# Fitting a helical minibinder to a β-sheet surface

A surface that mixes hydrophobic and charged side chains poses a chemical problem: a binder must cover the nonpolar groups without stripping water from charges that it cannot pair. The target here, a pyridoxamine 5'-phosphate oxidase family protein from Streptomycetaceae, presented such a surface, built mostly from β-strands. All structures and outcomes below were computed, and remain plausible predictions untested by experiment.

Target sequence: MTLRAEHLDRGSALDLLAFARTGRVIYTVAAMPAVWPSRFHVAAGGDVLLQTPADSGLAQAIGGTLVAFEADDVGRSDGTGWCVTLLGRAMVGAEDPATGTVEIRILPESVHGRRFALPAVA

Starting binder, 63 residues: NDDDDEVDEFVRQLKRSLRRLMRMAREAAGEEDDDDEDEEMVEKLSIDDLLFGIVVLIKYLYF

Modelled complex:
Amino acid sequence: MTLRAEHLDRGSALDLLAFARTGRVIYTVAAMPAVWPSRFHVAAGGDVLLQTPADSGLAQAIGGTLVAFEADDVGRSDGTGWCVTLLGRAMVGAEDPATGTVEIRILPESVHGRRFALPAVA
Amino acid sequence: NDDDDEVDEFVRQLKRSLRRLMRMAREAAGEEDDDDEDEEMVEKLSIDDLLFGIVVLIKYLYF
């Protein structure tokens, strides 16, 4: 009796994404991989919002570019889990002078979600 | 069109990134390089699996 991975529609995937508090931005700089972990939140309509220092490599690299974003919960002891990935264009907002941070908004162009049961026992 | 070309280029860069990470993981484990088999496997991946694989290998390599 083994459960399988199940793909999710966009709305269900975004609902799962909204449960997570951290994820990772996946992008490239001159063909070099970069993965940036960050807290985030999902806006109404599905945009991904995160904050980062304005002088961070992330903020300086990604304005107007295509990025990926990923969040998951795959280490659960009951073998259940999920993974959501998306591709979208990143928009970098103005610096907040009180905090020295910018908001990055990722506008999801495609969203893929999977829900699965991973057997906890070999 | 321009959006499809940009996605294709991004996906190619991610595939190159994954192959690099796979080579690094093999070197850390003391295993031989197998670039041809890595390329064949990576080319078959869906975008979802590609992205998840990058995340997993980065977590492994950085402990």
């Amino acid at each position: 009796m083994t459960l399988r991975a199940e793909h999710l529609d966009r709305g269900s995937a975004l609902d799962l994404l909204a449960f997570a508090r951290t994820g990772r931005v996946i992008y490239t700089v001159a063909a070099m991989p970069a993965v940036w972990p960050s807290r985030f939140h999902v806006a109404a309509g599905g945009d991904v919002l995160l904050q980062t220092p304005a002088d961070s490599g992330l903020a300086q690299a990604i304005g107007g570019t295509l990025v990926a974003f990923e969040a998951d919960d795959v280490g659960r002891s009951d073998g259940t889990g999920w993974c959501v990935t998306l591709l979208g264009r990143a928009m970098v907002g103005a610096e907040d002078p009180a905090t020295g941070t910018v908001e990055i908004r990722i506008l999801p162009e495609s969203v893929h979600g999977r829900r699965f049961a991973l057997p906890a026992v070999a | 069109n321009d959006d499809d070309d940009e996605v294709d280029e991004f996906v190619r860069q991610l595939k190159r990134s994954l192959r690099r990470l796979m080579r690094m993981a093999r070197e850390a484990a003391g295993e031989e390089d197998d670039d041809d088999e890595d390329e064949e496997m990576v080319e078959k991946l869906s975008i979802d699996d590609l992205l998840f694989g990058i995340v997993v290998l980065i977590k492994y390599l950085y402990f």

Each mutant was made from the best design so far and compared with it. Target residues are marked as such, and all others belong to the binder.

## Helix 3 and the acidic patch

The swap F52W, in helix 3, made predicted binding stronger. The starting design could not be placed reliably on the target, whereas the mutant settled with W52 against target E70, D72, V74 and C83. The larger indole ring probably covered this partly acidic, partly nonpolar patch better than a phenyl ring could. W52 was carried forward.

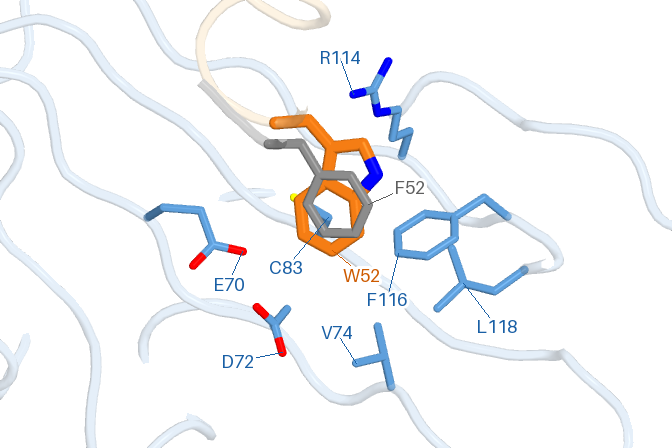
F52W beside target E70, D72, V74 and C83, with the old side chain gray, the new one orange and target residues blue. Each close-up shows one of several predicted models, with close polar atoms joined by dashes; a bond that most other predictions lack is treated as absent in the text.

## Helix 1 and the central strands

D4S left predicted binding essentially unchanged and was not kept. Neither side chain at this early position in helix 1 held a lasting contact with the target. New contacts elsewhere, including a salt bridge from D3 to target R89, brought no net benefit.

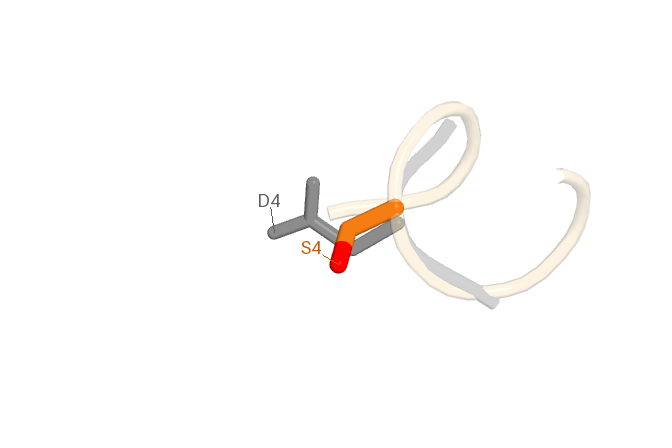
D4S, with no target residue near enough to be drawn.

With Q13H, predicted binding was weaker. Q13, further along helix 1, had rested against target T28 and hydrogen-bonded to it, but the mutant had no dependable placement. The shorter, stiffer histidine may have been unable to reproduce that bond, and glutamine stayed.

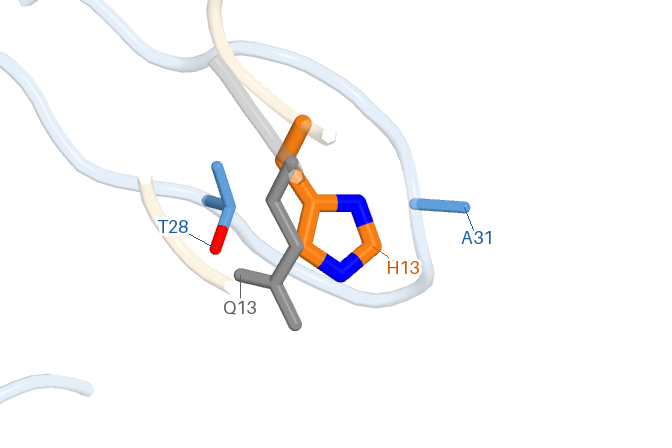
Q13H near target T28 and A31.

E6H+Q13I+I58M was computed to be unfavorable and was discarded. Previously, E6 had lain against target L66 and formed a salt bridge with target R89, while I58 in helix 3 met target V35. The mutant's position was uncertain. Isoleucine cannot make the side-chain hydrogen bond to target T28, although any of the swaps could have contributed.

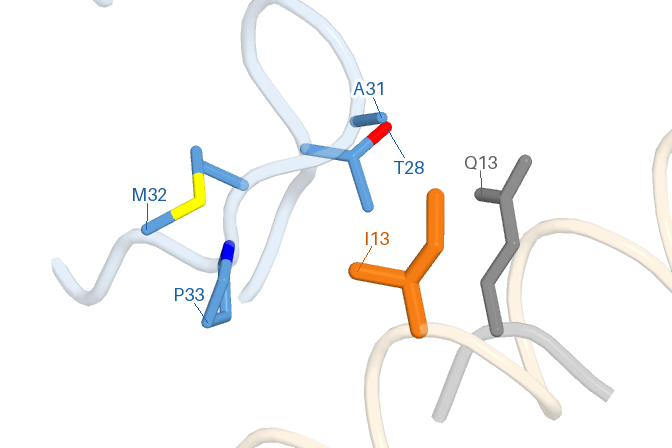
Q13I near target T28, A31, M32 and P33.

The modelled interface deteriorated sharply with E6M+M24L+L51F, which was also dropped. M24 had only grazed target M32, whereas L51 in helix 3 had sat against target A68 and T85. Crowding by phenylalanine or loss of the charge at position 6 may have mattered, but the mutant gave no reliable arrangement from which to judge.

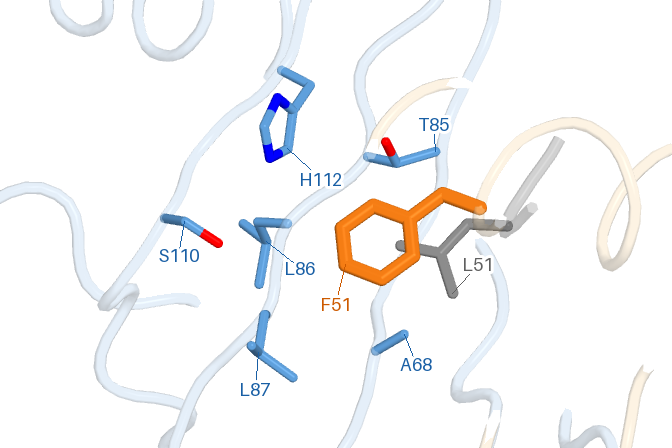
L51F among target A68, T85, L87 and H112.

L51V+V55L improved predicted binding, and both swaps were kept. The smaller V51 still met target T85 but exchanged target A68 for target I26. A turn along helix 3, L55 retained valine's contacts with target R24 and E70 and also reached target I26 and V35. Moving bulk along the helix seems to have matched these hydrophobic residues better. Electrostatics may have helped too: D48 gained a salt bridge with target R114, and K59 no longer sat near the like charge of target R24.

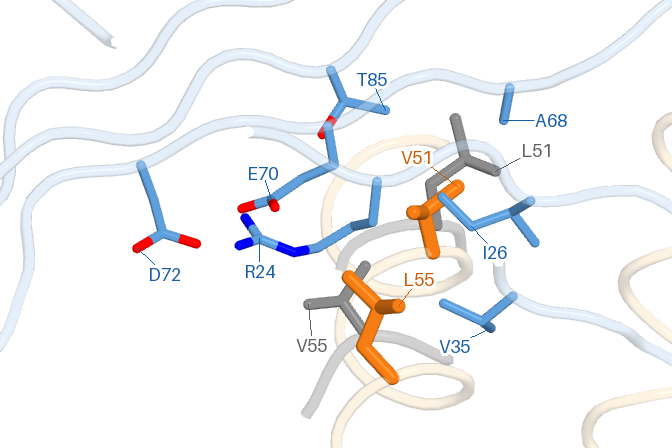
L51V+V55L with target R24, I26, V35, A68, E70 and T85.

## The rim of the site

Predicted binding was stronger with R20N+I58V, which became the best design so far. In helix 1, N20 preserved arginine's contact with target M32 and added a hydrogen bond to the backbone of target A31, a loop residue. R16 also settled against target A31, and S17 and M24 against target M32. Position 58 met target V35 as before. The short amide may have let helix 1 fit the loop more closely, though neither swap was tested alone.

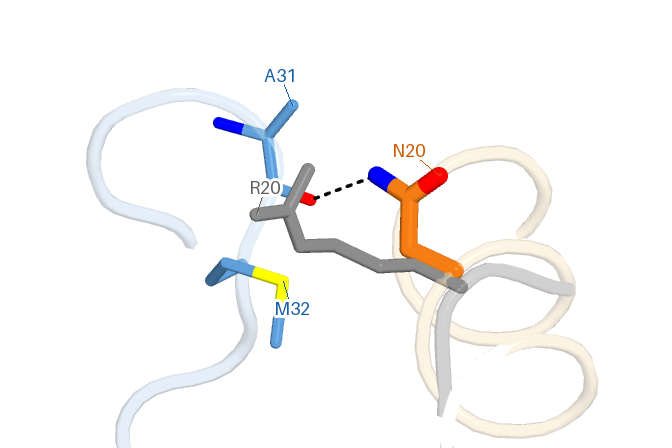
R20N beside target A31 and M32.

R16V+S46E+D49E was computed to be favorable, and all three swaps were carried forward. V16 only brushed target A31, and E46, in the loop before helix 3, made a faint contact with target R114 that serine had lacked. E49 kept aspartate's salt bridge to that arginine and now lay against it as well, plausibly because glutamate is one methylene longer. Elsewhere, F10 gained contact with target Y27, and W52 renewed its contact with target C83. The benefit could not be assigned to a single swap.

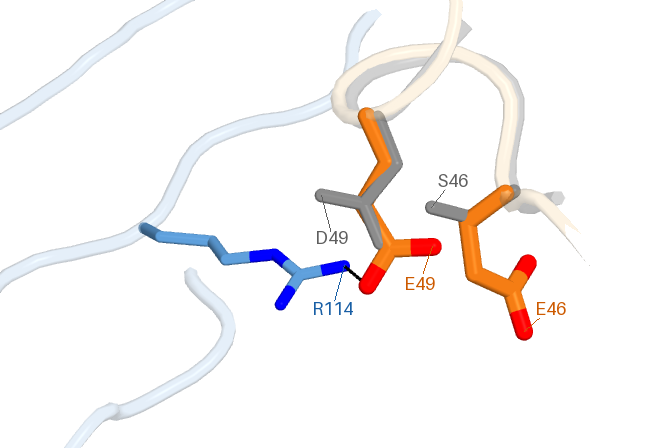
S46E+D49E beside target R114.

## The contact face of helix 1

D3Y+E6A+V7T made little difference to predicted binding and was not adopted. Y3 lost aspartate's marginal contact with target R89, and T7, like valine, only skimmed the surface. A6 gave up the salt bridge to target R89 and most of the contact with target L66. That ion pair was apparently dispensable, as often happens when water competes for both charges.

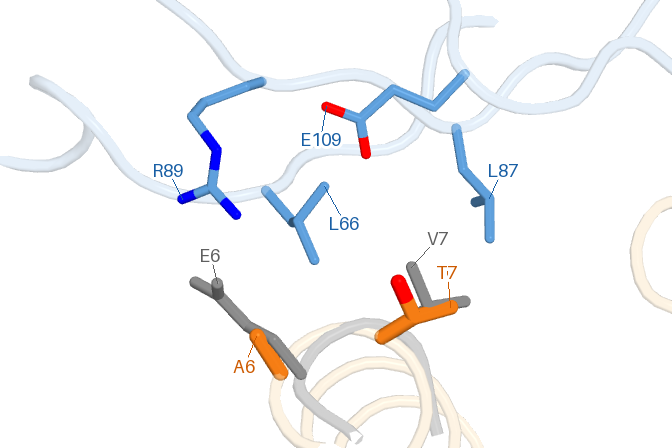
E6A+V7T near target L66, L87, R89 and E109.

Predicted binding was about the same with Q13E, so Q13 remained. Glutamate lost the close packing against target T28 but preserved the hydrogen bond. Set beside the histidine and isoleucine mutants, this suggested that the position needed a hydrogen-bond acceptor with glutamine's reach, charged or not.

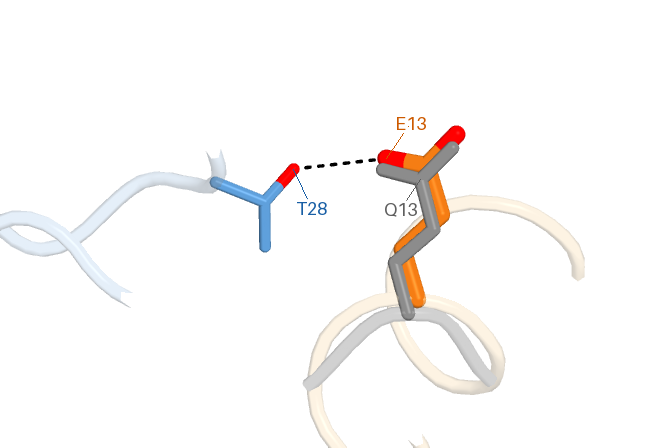
Q13E beside target T28.

D3N+F10M+E46I greatly reduced predicted binding and was rejected. D3 and E46 had made only glancing contacts, but F10 had nestled among target Y27, L66, V67, A68 and L87. The mutant could not be positioned with confidence. Exchanging a broad, rigid ring for flexible methionine was the likeliest cause, although the other swaps could not be excluded.

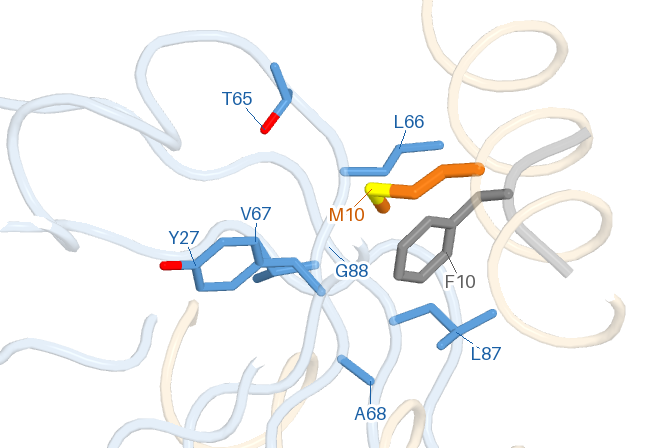
F10M, overlaid on the earlier design's pose, among target Y27, L66, V67, A68 and L87.

E6A+M41I was computed to be roughly neutral and was not kept. Position 41, in helix 2, had no stable contact with the target before or after. Alanine again removed the salt bridge to target R89, while V7 settled against target L66, perhaps compensating. Loss of that bridge alone therefore seemed a poor explanation for the earlier mutants containing E6H or E6M.

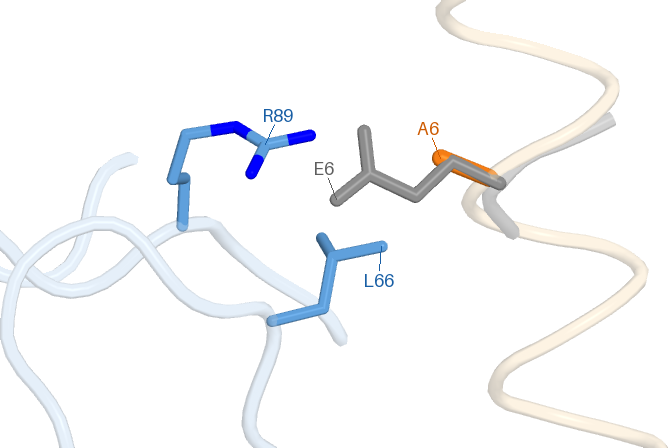
E6A near target L66 and R89.

With D3Y+Q13E, predicted binding held about level, and the best design so far stood. Y3 left target R89 for target E109, and E13 kept both the packing and the hydrogen bond at target T28. V7 gained contact with target L66, but packing was lost between F10 and target Y27 and between D48 and target R114. These gains and losses may have cancelled.

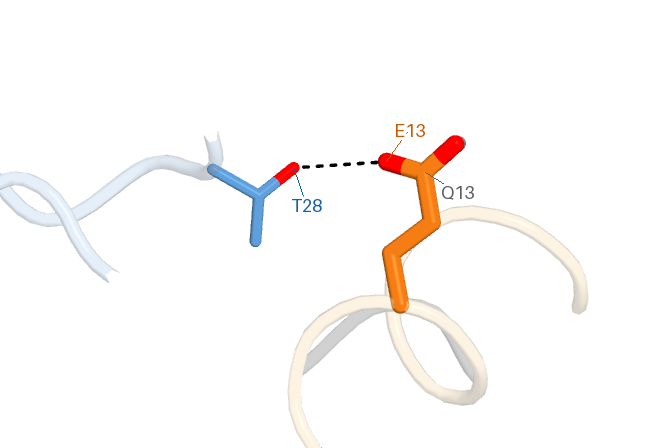
Q13E next to target T28.

## The nonpolar faces of helices 1 and 3

Predicted binding was much weaker with I47H+L55D+V58I, and none of these swaps was retained. H47 met target L87 and H112 just as isoleucine had, and I58 reached target P33 in addition to target V35. D55 formed a salt bridge with target R24, but lost leucine's contacts with target I26 and V35 and brought a negative charge close to target E70. V51 also parted from target I26, and W52 from target E70. Although L55D was not isolated, the new ion pair probably could not repay the lost hydrophobic packing and added repulsion.

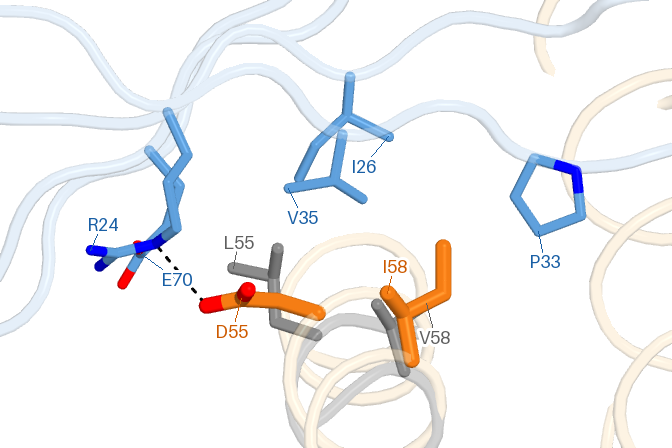
L55D+V58I with target R24, I26, P33, V35 and E70.

V7L+L14A caused a large deterioration of the modelled interface and was set aside. V7 had only lightly touched target L66, L87 and E109, as had L14 with target I26 and T28, yet the mutant had no well-defined position. Such slight contacts did not explain the result. L14 may have supported the binder's own fold, or L7 may have crowded the interface.

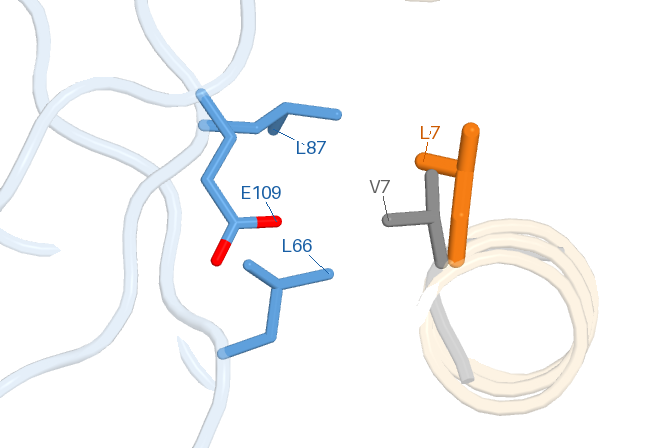
V7L near target L66, L87 and E109.

F10H+L55F was computed to be strongly unfavorable and was not carried forward. F10 had occupied the nonpolar patch around target L66 and L87, and L55 had covered target I26 and V35. The mutant could not be seated reliably. Histidine may have been too polar for the first site, phenylalanine too bulky for the second, or both.

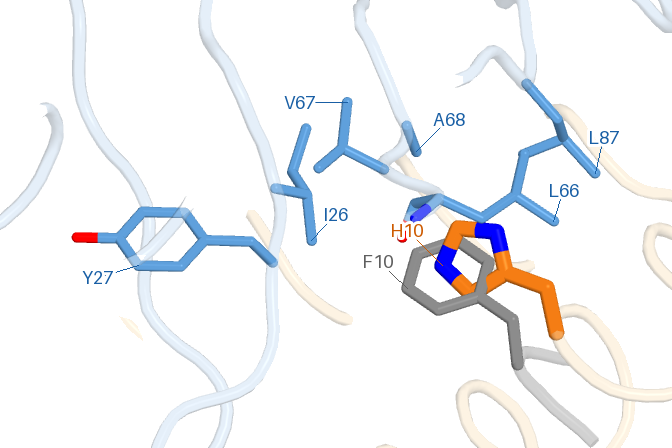
F10H among target Y27, L66, V67, A68 and L87.

## The interface as a whole

The best design overall carried R16V+R20N+S46E+D49E+L51V+F52W+V55L+I58V. Its predicted binding was far stronger than that of the starting design, and its interface was modelled with confidence.

Final sequence: NDDDDEVDEFVRQLKVSLRNLMRMAREAAGEEDDDDEDEEMVEKLEIDELVWGILVLVKYLYF

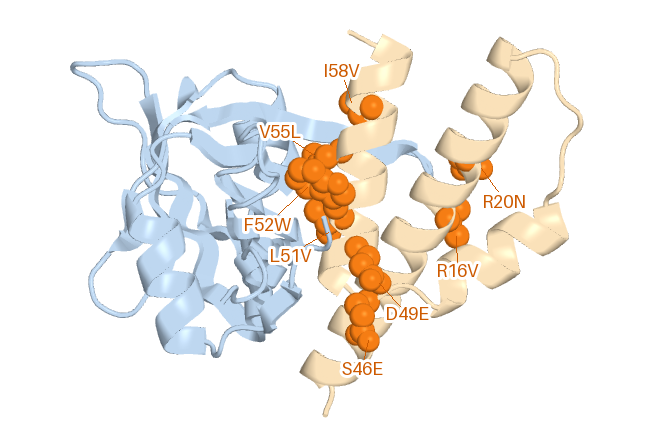
The final complex, with the target pale blue, the binder pale orange and side chains that differ from the start as orange spheres.

The predictions favored a hydrophobic center carried by helices 1 and 3. It had phenylalanine at position 10 on the patch around target L66 and L87, and tryptophan at 52 beside target E70, D72 and C83. A small branched side chain at 51, paired with leucine at 55, covered target I26, while L21 and I54 met target P33 and V58 met target V35.

Around that center, the predictions favored polar groups of suitable reach: glutamine or glutamate at 13 for target T28, asparagine at 20 for the backbone of target A31, and acidic residues at 48 and 49 for target R114. Positions 3, 4 and 41 tolerated some change, and position 6 accepted alanine. The predictions argued against histidine at 13 and, on evidence from combined swaps only, against replacing F10, putting an aromatic ring at 51 or 55, placing a negative charge at 55, or enlarging V7 while trimming L14.